# An antibody Fv against a gamma-glutamylcyclotransferase family protein

The binder covered a surface of helices and loops on a gamma-glutamylcyclotransferase family protein from Gammaproteobacteria. Its heavy chain lay mainly against helices bearing arginines, a glutamine and a phenylalanine, while its light chain reached a glutamate and a largely hydrophobic patch of loop and strand.

Target sequence: MAFNLHPHRVAVYGTLKRGRSNHGFLKGARYLGTDRLVTITLYDLGPCPAARMEKSQGVEVEVYAVTPRGLNRLDQLEEHIPRSPERSVYDRKEVGTRHGPAWVYLYNLPVKGFRRIVRGGW

Starting Fv: VH: QVQLVQSGAEVKKPGASVKVSCKASGYDILDYPINWMRQAPGQGLEWMGWIWDSNDLLTYADKFQGRVTFTLDTSISTAYMELSRLRSDDTAVYYCARLPDLSDDLGDYWGQGTLVTVSS VL: DVVMTQSPLSLPVTLGQPASISCRSSQSLLYLGLNNRLHWYLQKPGQSPQLLIYLASDRASGVPDRFSGSGSGTDFTLKISRVEAEDVGVYYCMQKIQLLITFGQGTKLEIK

Modelled complex:
Amino acid sequence: MAFNLHPHRVAVYGTLKRGRSNHGFLKGARYLGTDRLVTITLYDLGPCPAARMEKSQGVEVEVYAVTPRGLNRLDQLEEHIPRSPERSVYDRKEVGTRHGPAWVYLYNLPVKGFRRIVRGGW
Amino acid sequence: QVQLVQSGAEVKKPGASVKVSCKASGYDILDYPINWMRQAPGQGLEWMGWIWDSNDLLTYADKFQGRVTFTLDTSISTAYMELSRLRSDDTAVYYCARLPDLSDDLGDYWGQGTLVTVSS
Amino acid sequence: DVVMTQSPLSLPVTLGQPASISCRSSQSLLYLGLNNRLHWYLQKPGQSPQLLIYLASDRASGVPDRFSGSGSGTDFTLKISRVEAEDVGVYYCMQKIQLLITFGQGTKLEIK
């Protein structure tokens, strides 16, 4: 069995994508490719998008293999608070991609009044 | 216990550079960003930026872009801030800090400060 | 970039009396709809700053209950119900969103 230095996969849809403001947080990650996910819908919050586990017509994502330290950095950026779920802005759940199962950060707060993005990207 | 210990006070002439060290203990320096702040005499705190990893993951505040450089030496758990082309208004106490992280540890850890005096 | 404006900048107060410090941001700090990313720090004379209040209203460990924070969006207040001699120092509001930081100018609290 070969060692896997990047045991986690993350599918990103917003500020972490290439050319976006937070892409630097994926430094050291291995780019696996793109996918379109029908299992999530985006909402436009203004400064960033939010994903929800809702059927869509295909939301574009980039999928990366990350180290455990890399995943911890993304959790800090997204303010995922496992010990206080009610204070978490984003939770993460595994979804299927053509590159294997990957974590997606899912917005934990109300989306009423924000524009839905059911196809394409943000 | 987490602790940040900075290098000692420095006196510099205008036009020189200064490099302040910040040695971290009690945690792995790569797990959290090190922030740098400064405070001129009688003035408020001013954020200079942060470094998380080996020159690859860092941010400089706009005011300092082009004059400040952050580096890490992970083998000795030490962060460095270098400020070049010093002017008299760079006289300040410089702090390194690990600030609270809502995802993990709400701890707030500051170095003791390093006075840098720029005078002719 | 977010601008943080404190008032007053100087706050002389009588021991045992209440004190109130205002902080206003140029942009809403109600990050993504629920949490205000506004924190308060105290720098006592000769010391490094220390966290007092986080997320607008939550007291850091060891902070006395005479300190309280309130506000949402762009307007925030730090209150001290009864000022004690040990409360002397400079109070800063600080915003931190996606690891980017802005401090207010500071409010110097003094016993008159």

All structures and effects described here came from computation, and none from experiment. Numbering runs sequentially along each chain. Binder residues are marked heavy or light, and unmarked numbered residues belong to the target. Each mutant was compared with the baseline, the best design up to that point.

## Heavy leucine 106 to aspartate, light leucine 32 to tyrosine

This mutant was predicted to bind worse and was dropped. Light Leu32 had touched Leu45, Cys48 and Tyr90 and made a backbone hydrogen bond to Tyr107. Tyrosine reached Leu109 but lost those interactions, suggesting a poorer fit. Heavy position 106 made no steady contact either way, though it may have contributed indirectly.

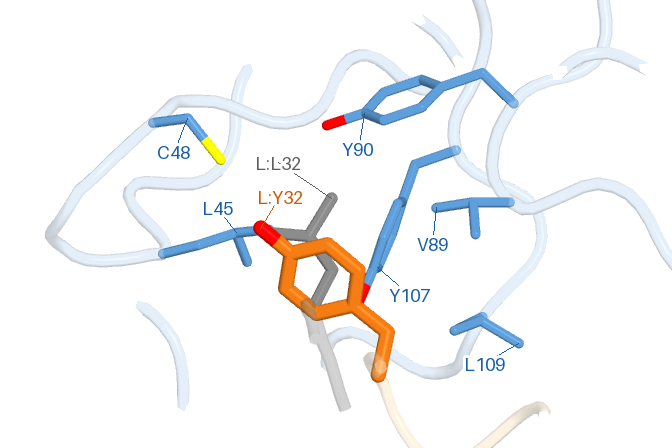
Light leucine 32 to tyrosine near Val89 and Tyr107, with the old side chain gray, the new one orange and target residues blue. Here and below, any dashes link polar atoms that lie close in one sampled model; the text goes by what most predictions agree on, which may be fewer bonds.

## Heavy serine 103 to threonine, light leucine 99 to phenylalanine

Predicted binding was stronger, and both changes entered the baseline. Heavy Thr103 exchanged the serine's contact with Gln76 for Glu79, His80 and Ile81. Light Phe99 kept Phe25, and its larger ring also reached Gln76 and Leu77. Either could explain the gain.

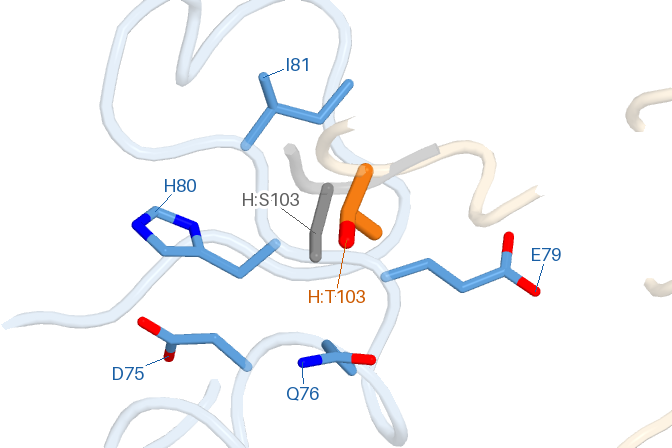
Heavy serine 103 to threonine beside Gln76, Glu79, His80 and Ile81.

## Heavy aspartates 28 and 31 to tyrosine, heavy aspartate 53 to glutamine

By the model, this mutant was far less likely to bind, and it was discarded. Heavy Asp28 and heavy Asp31 had formed salt bridges with Arg69, and heavy Asp53 with Arg73. Removing those charges plausibly hurt, but the mutant could not be placed reliably, so its contacts were unknown.

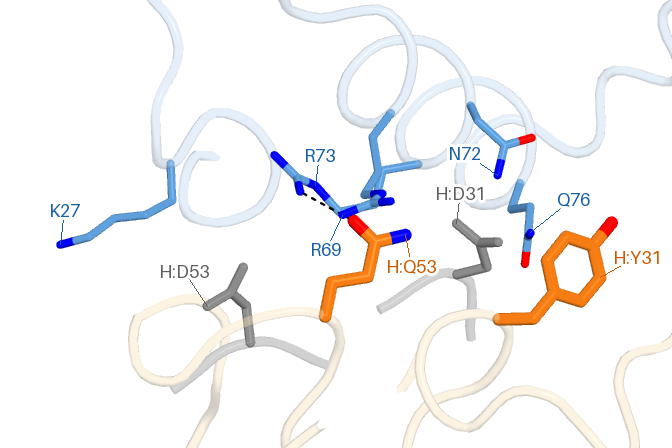
Heavy aspartate 53 to glutamine and heavy aspartate 31 to tyrosine, with Lys27, Arg69 and Arg73.

## Light arginine 37 to histidine

With histidine, the modelled interaction got much stronger, and the change was kept. A salt bridge to Glu79 became a hydrogen bond, while light Tyr31 settled against Glu79 and light Leu32 regained Cys48. The compact histidine may have let the loop sit closer, outweighing the lost charge pairing.

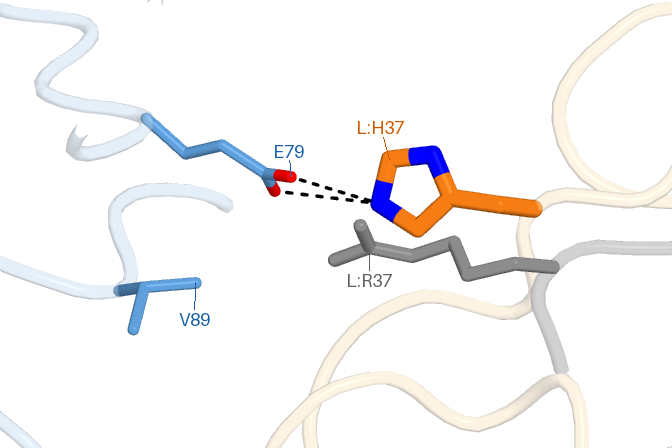
Light arginine 37 to histidine near Glu79 and Val89.

## Heavy threonine 103 to glutamate, light histidine 37 to arginine

The pair was predicted to bind far more weakly and was rejected. Heavy Glu103 left Gln76 and formed a salt bridge with Arg87, and light Arg37 restored its bridge to Glu79. However, the light-chain packing gained with histidine disappeared. Given the preceding mutant, the reversal probably explained at least part of the loss.

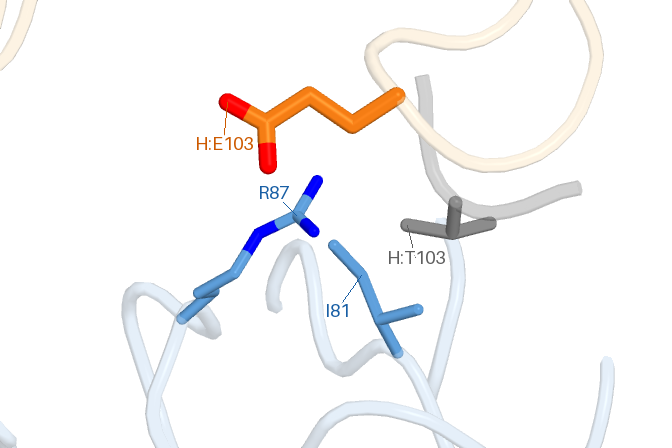
Heavy threonine 103 to glutamate near Ile81 and Arg87, with the old binder laid onto the new pose.

## Heavy aspartate 56 to glycine

Predicted binding was about the same, so the baseline kept its aspartate. Glycine gave up a salt bridge with Lys27 and only grazed that residue. The bridge was apparently dispensable, or offset by new packing elsewhere on Arg73 and Tyr90.

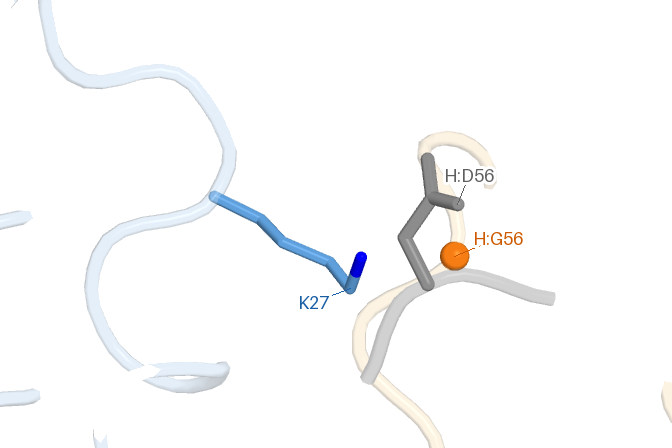
Heavy aspartate 56 to glycine beside Lys27.

## Heavy leucine 102 to tyrosine

Tyrosine made predicted binding much weaker and was not adopted. Leucine had rested against Ile81, whereas the aromatic ring found no steady partner. Heavy Thr103 also left Gln76 and light Leu55 left Arg87, suggesting that the bulk disturbed the surrounding fit.

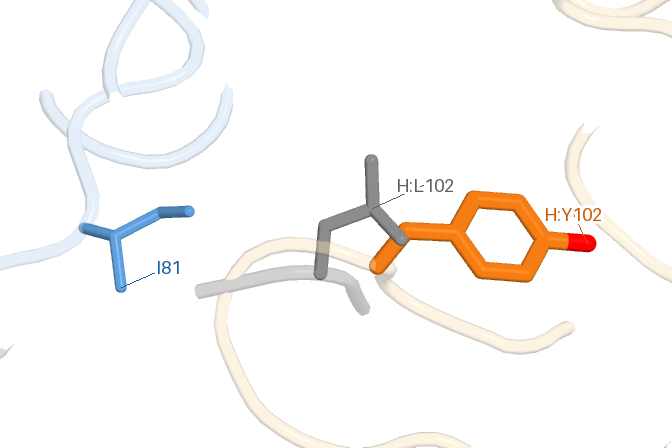
Heavy leucine 102 to tyrosine, shown with Ile81.

## Heavy leucine 57 to tryptophan, light leucine 34 to histidine

This mutant was predicted to bind far worse and was set aside. Heavy Trp57 traded Gly24 for Lys27, and heavy Trp50 lost Phe25, possibly through crowding. Light His34 kept the leucine's partners and added a hydrogen bond to the Ser88 backbone, but put a polar ring against Val89 and Leu109. The two effects could not be separated.

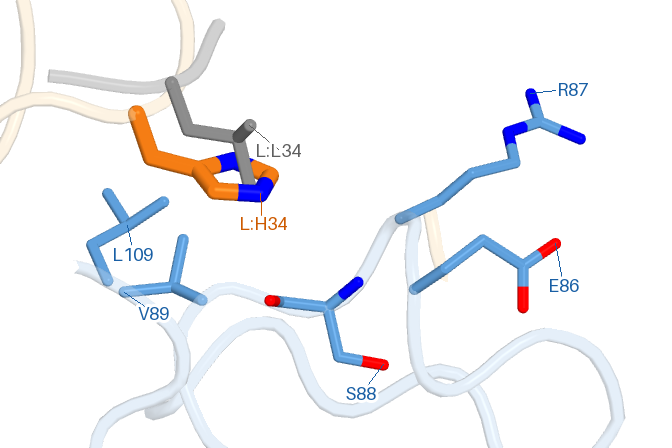
Light leucine 34 to histidine among Arg87, Ser88, Val89 and Leu109.

## Heavy leucine 102 to tryptophan

The modelled interaction got weaker with tryptophan, so leucine stayed. Packing against Ile81 gave way to glancing contact with Ile81 and Arg83, and light Leu55 again lost Arg87. Shape seemed to matter more here than hydrophobic area.

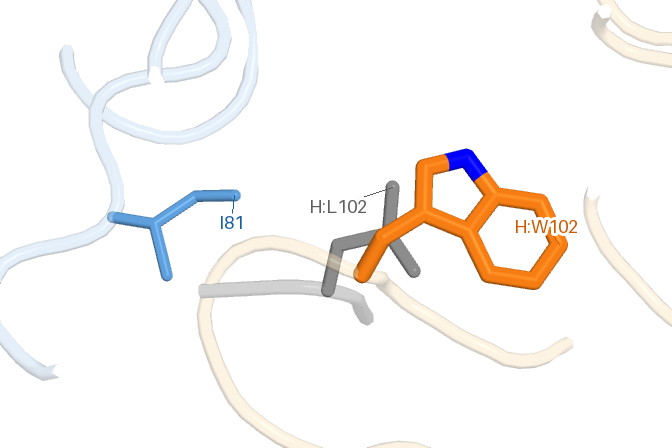
Heavy leucine 102 to tryptophan, shown with Ile81.

## Heavy asparagine 55 to aspartate, heavy aspartate 101 to serine, heavy aspartate 104 to glycine

This mutant was predicted to bind more tightly and became the baseline. Heavy Ser101 hydrogen-bonded to Gln76, which the aspartate had only touched, and heavy Gly104 preserved the backbone bond to Arg83. Heavy position 55 still had no steady contact. Elsewhere, heavy Thr103 gained a bond to the Asp75 backbone, while heavy Asp53 lost its bridge to Arg73. Better seating of CDR-H3 was a plausible cause, but no change was isolated.

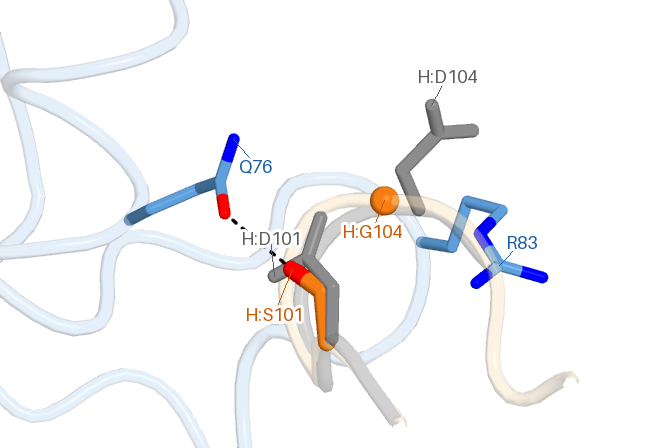
Heavy aspartate 101 to serine and heavy aspartate 104 to glycine, with Gln76 and Arg83.

## Heavy aspartate 53 to serine, heavy leucine 102 to threonine, light tyrosine 31 to asparagine

Predicted binding was far weaker, and none of these was kept. Heavy Ser53 scarcely reached Lys27, heavy Thr102 only brushed Ile81, and light Asn31 lost Glu79. Each side chain had shrunk away from its partner, so the losses may have added up.

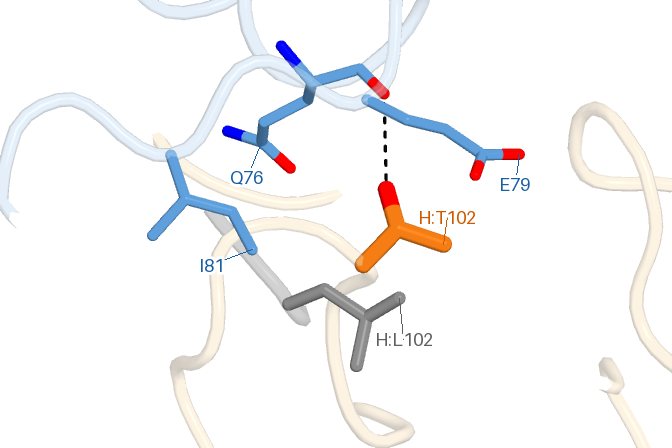
Heavy leucine 102 to threonine, with Gln76, Glu79 and Ile81.

## Heavy leucine 30 to glutamine, heavy leucine 102 to phenylalanine

The model made this mutant much less likely to bind, and the baseline held. Heavy Gln30 still lay against Arg69, but heavy Phe102 left Ile81 and merely skimmed Arg87. The CDR-H3 hydrogen bonds to Gln76 and Asp75 also vanished, which pointed toward the phenylalanine without proving it responsible.

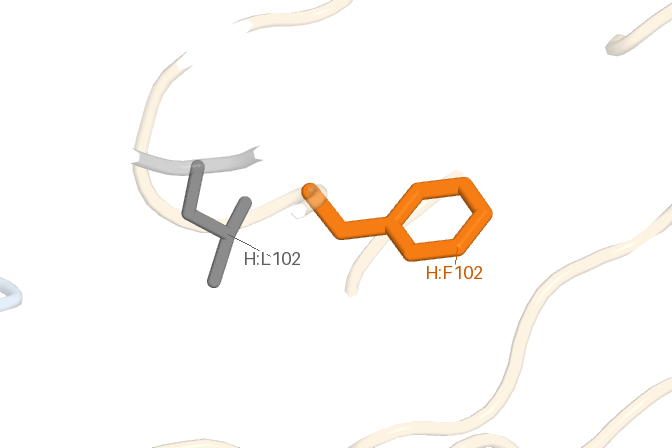
Heavy leucine 102 to phenylalanine, with the old binder laid onto the new pose and no target residue near enough to draw.

## Heavy leucine 102 to tryptophan, alongside heavy Ser101 and heavy Gly104

On this baseline, the tryptophan mutant was predicted to bind far worse and was again dropped. The ring hardly met Ile81 or Arg83, and the loop lost hydrogen bonds to Asp75, His80 and Arg83. The leucine probably helped position its neighbours for those bonds.

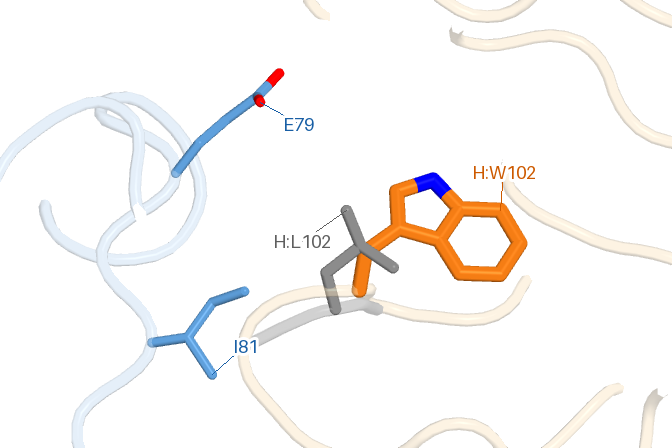
Heavy leucine 102 to tryptophan, with Glu79 and Ile81.

## Heavy leucine 102 to valine, heavy threonine 103 to asparagine

Together these weakened the modelled interaction, and neither was retained. Heavy Val102 touched Glu79 instead of Ile81. Heavy Asn103 stayed against Asp75 and Gln76 but lacked the threonine's bonds to the Asp75 and His80 backbones, perhaps because its amide could not match the hydroxyl's geometry.

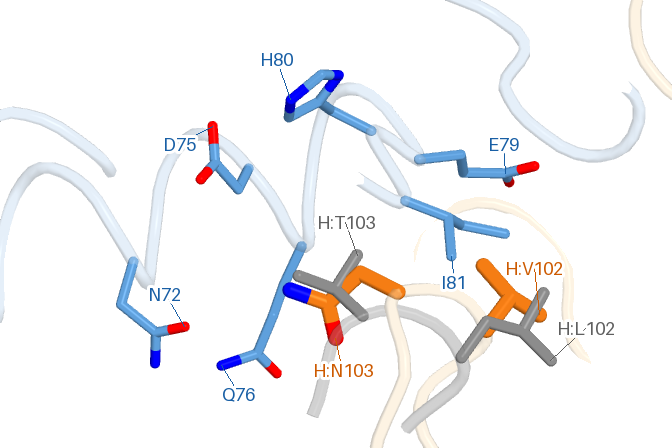
Heavy threonine 103 to asparagine and heavy leucine 102 to valine, with Asp75, Gln76, Glu79, His80 and Ile81.

## Heavy glycine 104 to arginine, light leucine 55 to phenylalanine

This pair was predicted to bind more weakly and was left out. Heavy Arg104 kept the backbone bond to Arg83 and added contacts with Asn72 and Gln76. However, light Phe55 lost the leucine's contact with Arg87, and heavy Tyr32 came off Gln76. Those losses may have outweighed the additions.

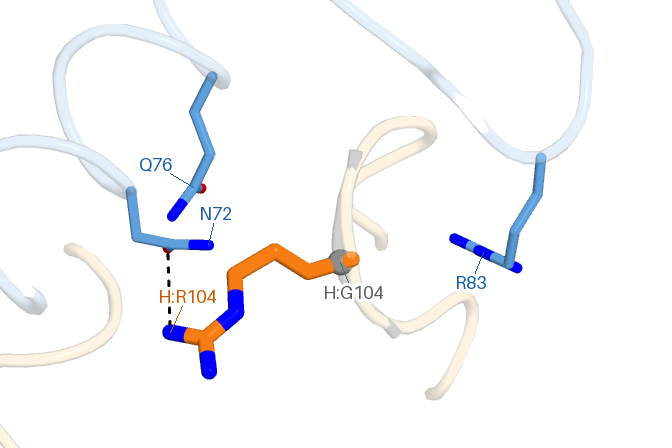
Heavy glycine 104 to arginine near Asn72, Gln76 and Arg83.

## Heavy glycine 104 to aspartate, light histidine 37 to aspartate

Predicted binding became much weaker, so both were rejected. Light Asp37 replaced the hydrogen bond to Glu79 with a nearby like charge, and heavy Asp104 lost the backbone bond to Arg83. Repulsion seemed the likelier cause, since earlier baselines had accommodated heavy Asp104.

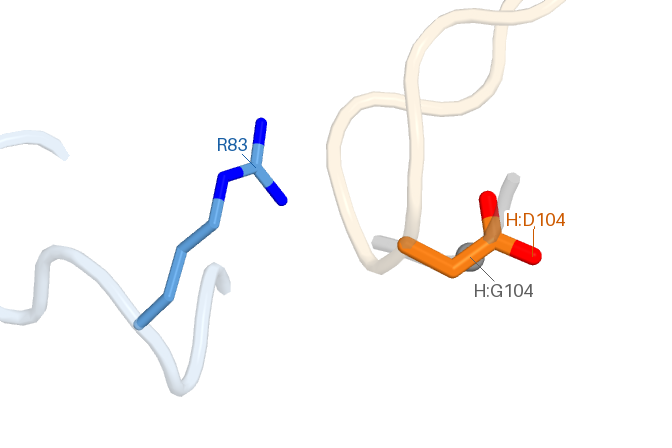
Heavy glycine 104 to aspartate, shown with Arg83.

## Heavy tryptophan 52 to phenylalanine

The phenylalanine mutant was predicted to bind worse, so tryptophan remained. The smaller ring kept Phe25 and Arg73 but no longer reached Gln76, which also lost its bond to heavy Ser101. New polar contacts with Arg73 and Lys27 apparently did not compensate.

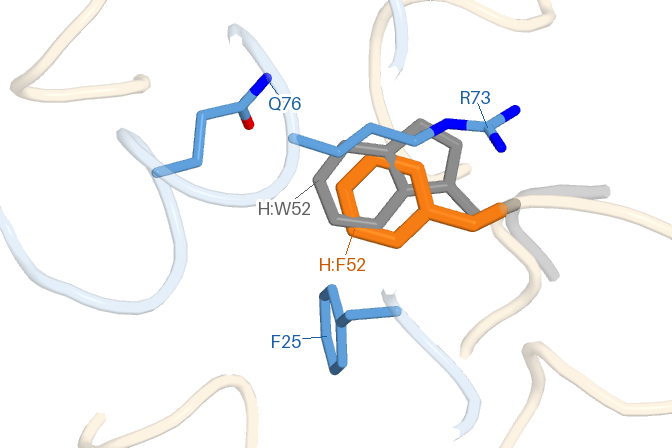
Heavy tryptophan 52 to phenylalanine, with Phe25, Arg73 and Gln76.

## The final design and what the predictions favored

The best design carried heavy Asp55, Ser101, Thr103 and Gly104, together with light His37 and Phe99. It was predicted to bind far better than the starting Fv, with a confidently modelled interface.

Final Fv: VH: QVQLVQSGAEVKKPGASVKVSCKASGYDILDYPINWMRQAPGQGLEWMGWIWDSDDLLTYADKFQGRVTFTLDTSISTAYMELSRLRSDDTAVYYCARLPSLTGDLGDYWGQGTLVTVSS VL: DVVMTQSPLSLPVTLGQPASISCRSSQSLLYLGLNNHLHWYLQKPGQSPQLLIYLASDRASGVPDRFSGSGSGTDFTLKISRVEAEDVGVYYCMQKIQFLITFGQGTKLEIK

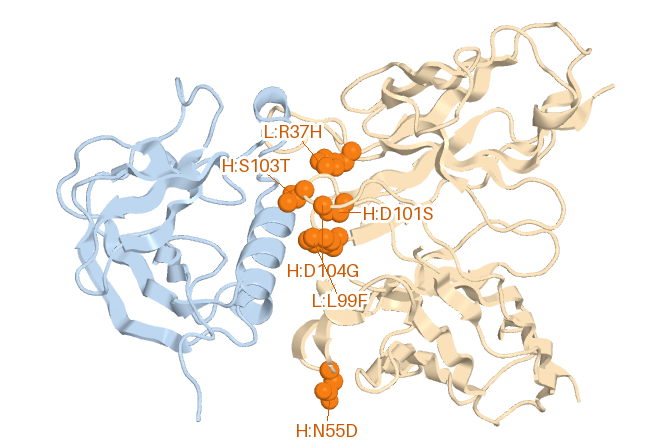
The whole final complex, with the target pale blue, the binder pale orange and side chains that differ from the start as orange spheres.

On the helical surface, the predictions favored aromatic packing around Phe25 and Gln76, with heavy Trp52 and light Phe99 spanning both. They also favored keeping heavy Asp28, Asp31 and Asp53 facing the target's basic residues, although that evidence came only from combined changes.

In CDR-H3, the preferred arrangement was small hydroxyl side chains at heavy 101 and 103, bonding to Gln76 and nearby backbone, with leucine at heavy 102 against Ile81 and glycine at heavy 104. In the light chain, it was histidine at light 37 facing Glu79, with light Leu32 and light Leu34 covering the patch around Val89.

The predictions argued against large aromatics at heavy 102, and every mutant that replaced this leucine fared worse. They also disfavored a smaller ring at heavy 52, and arginine or probably an acid at light 37. Added salt bridges did not guarantee stronger predicted binding, and close fit with well-placed hydrogen bonds appeared to count for more.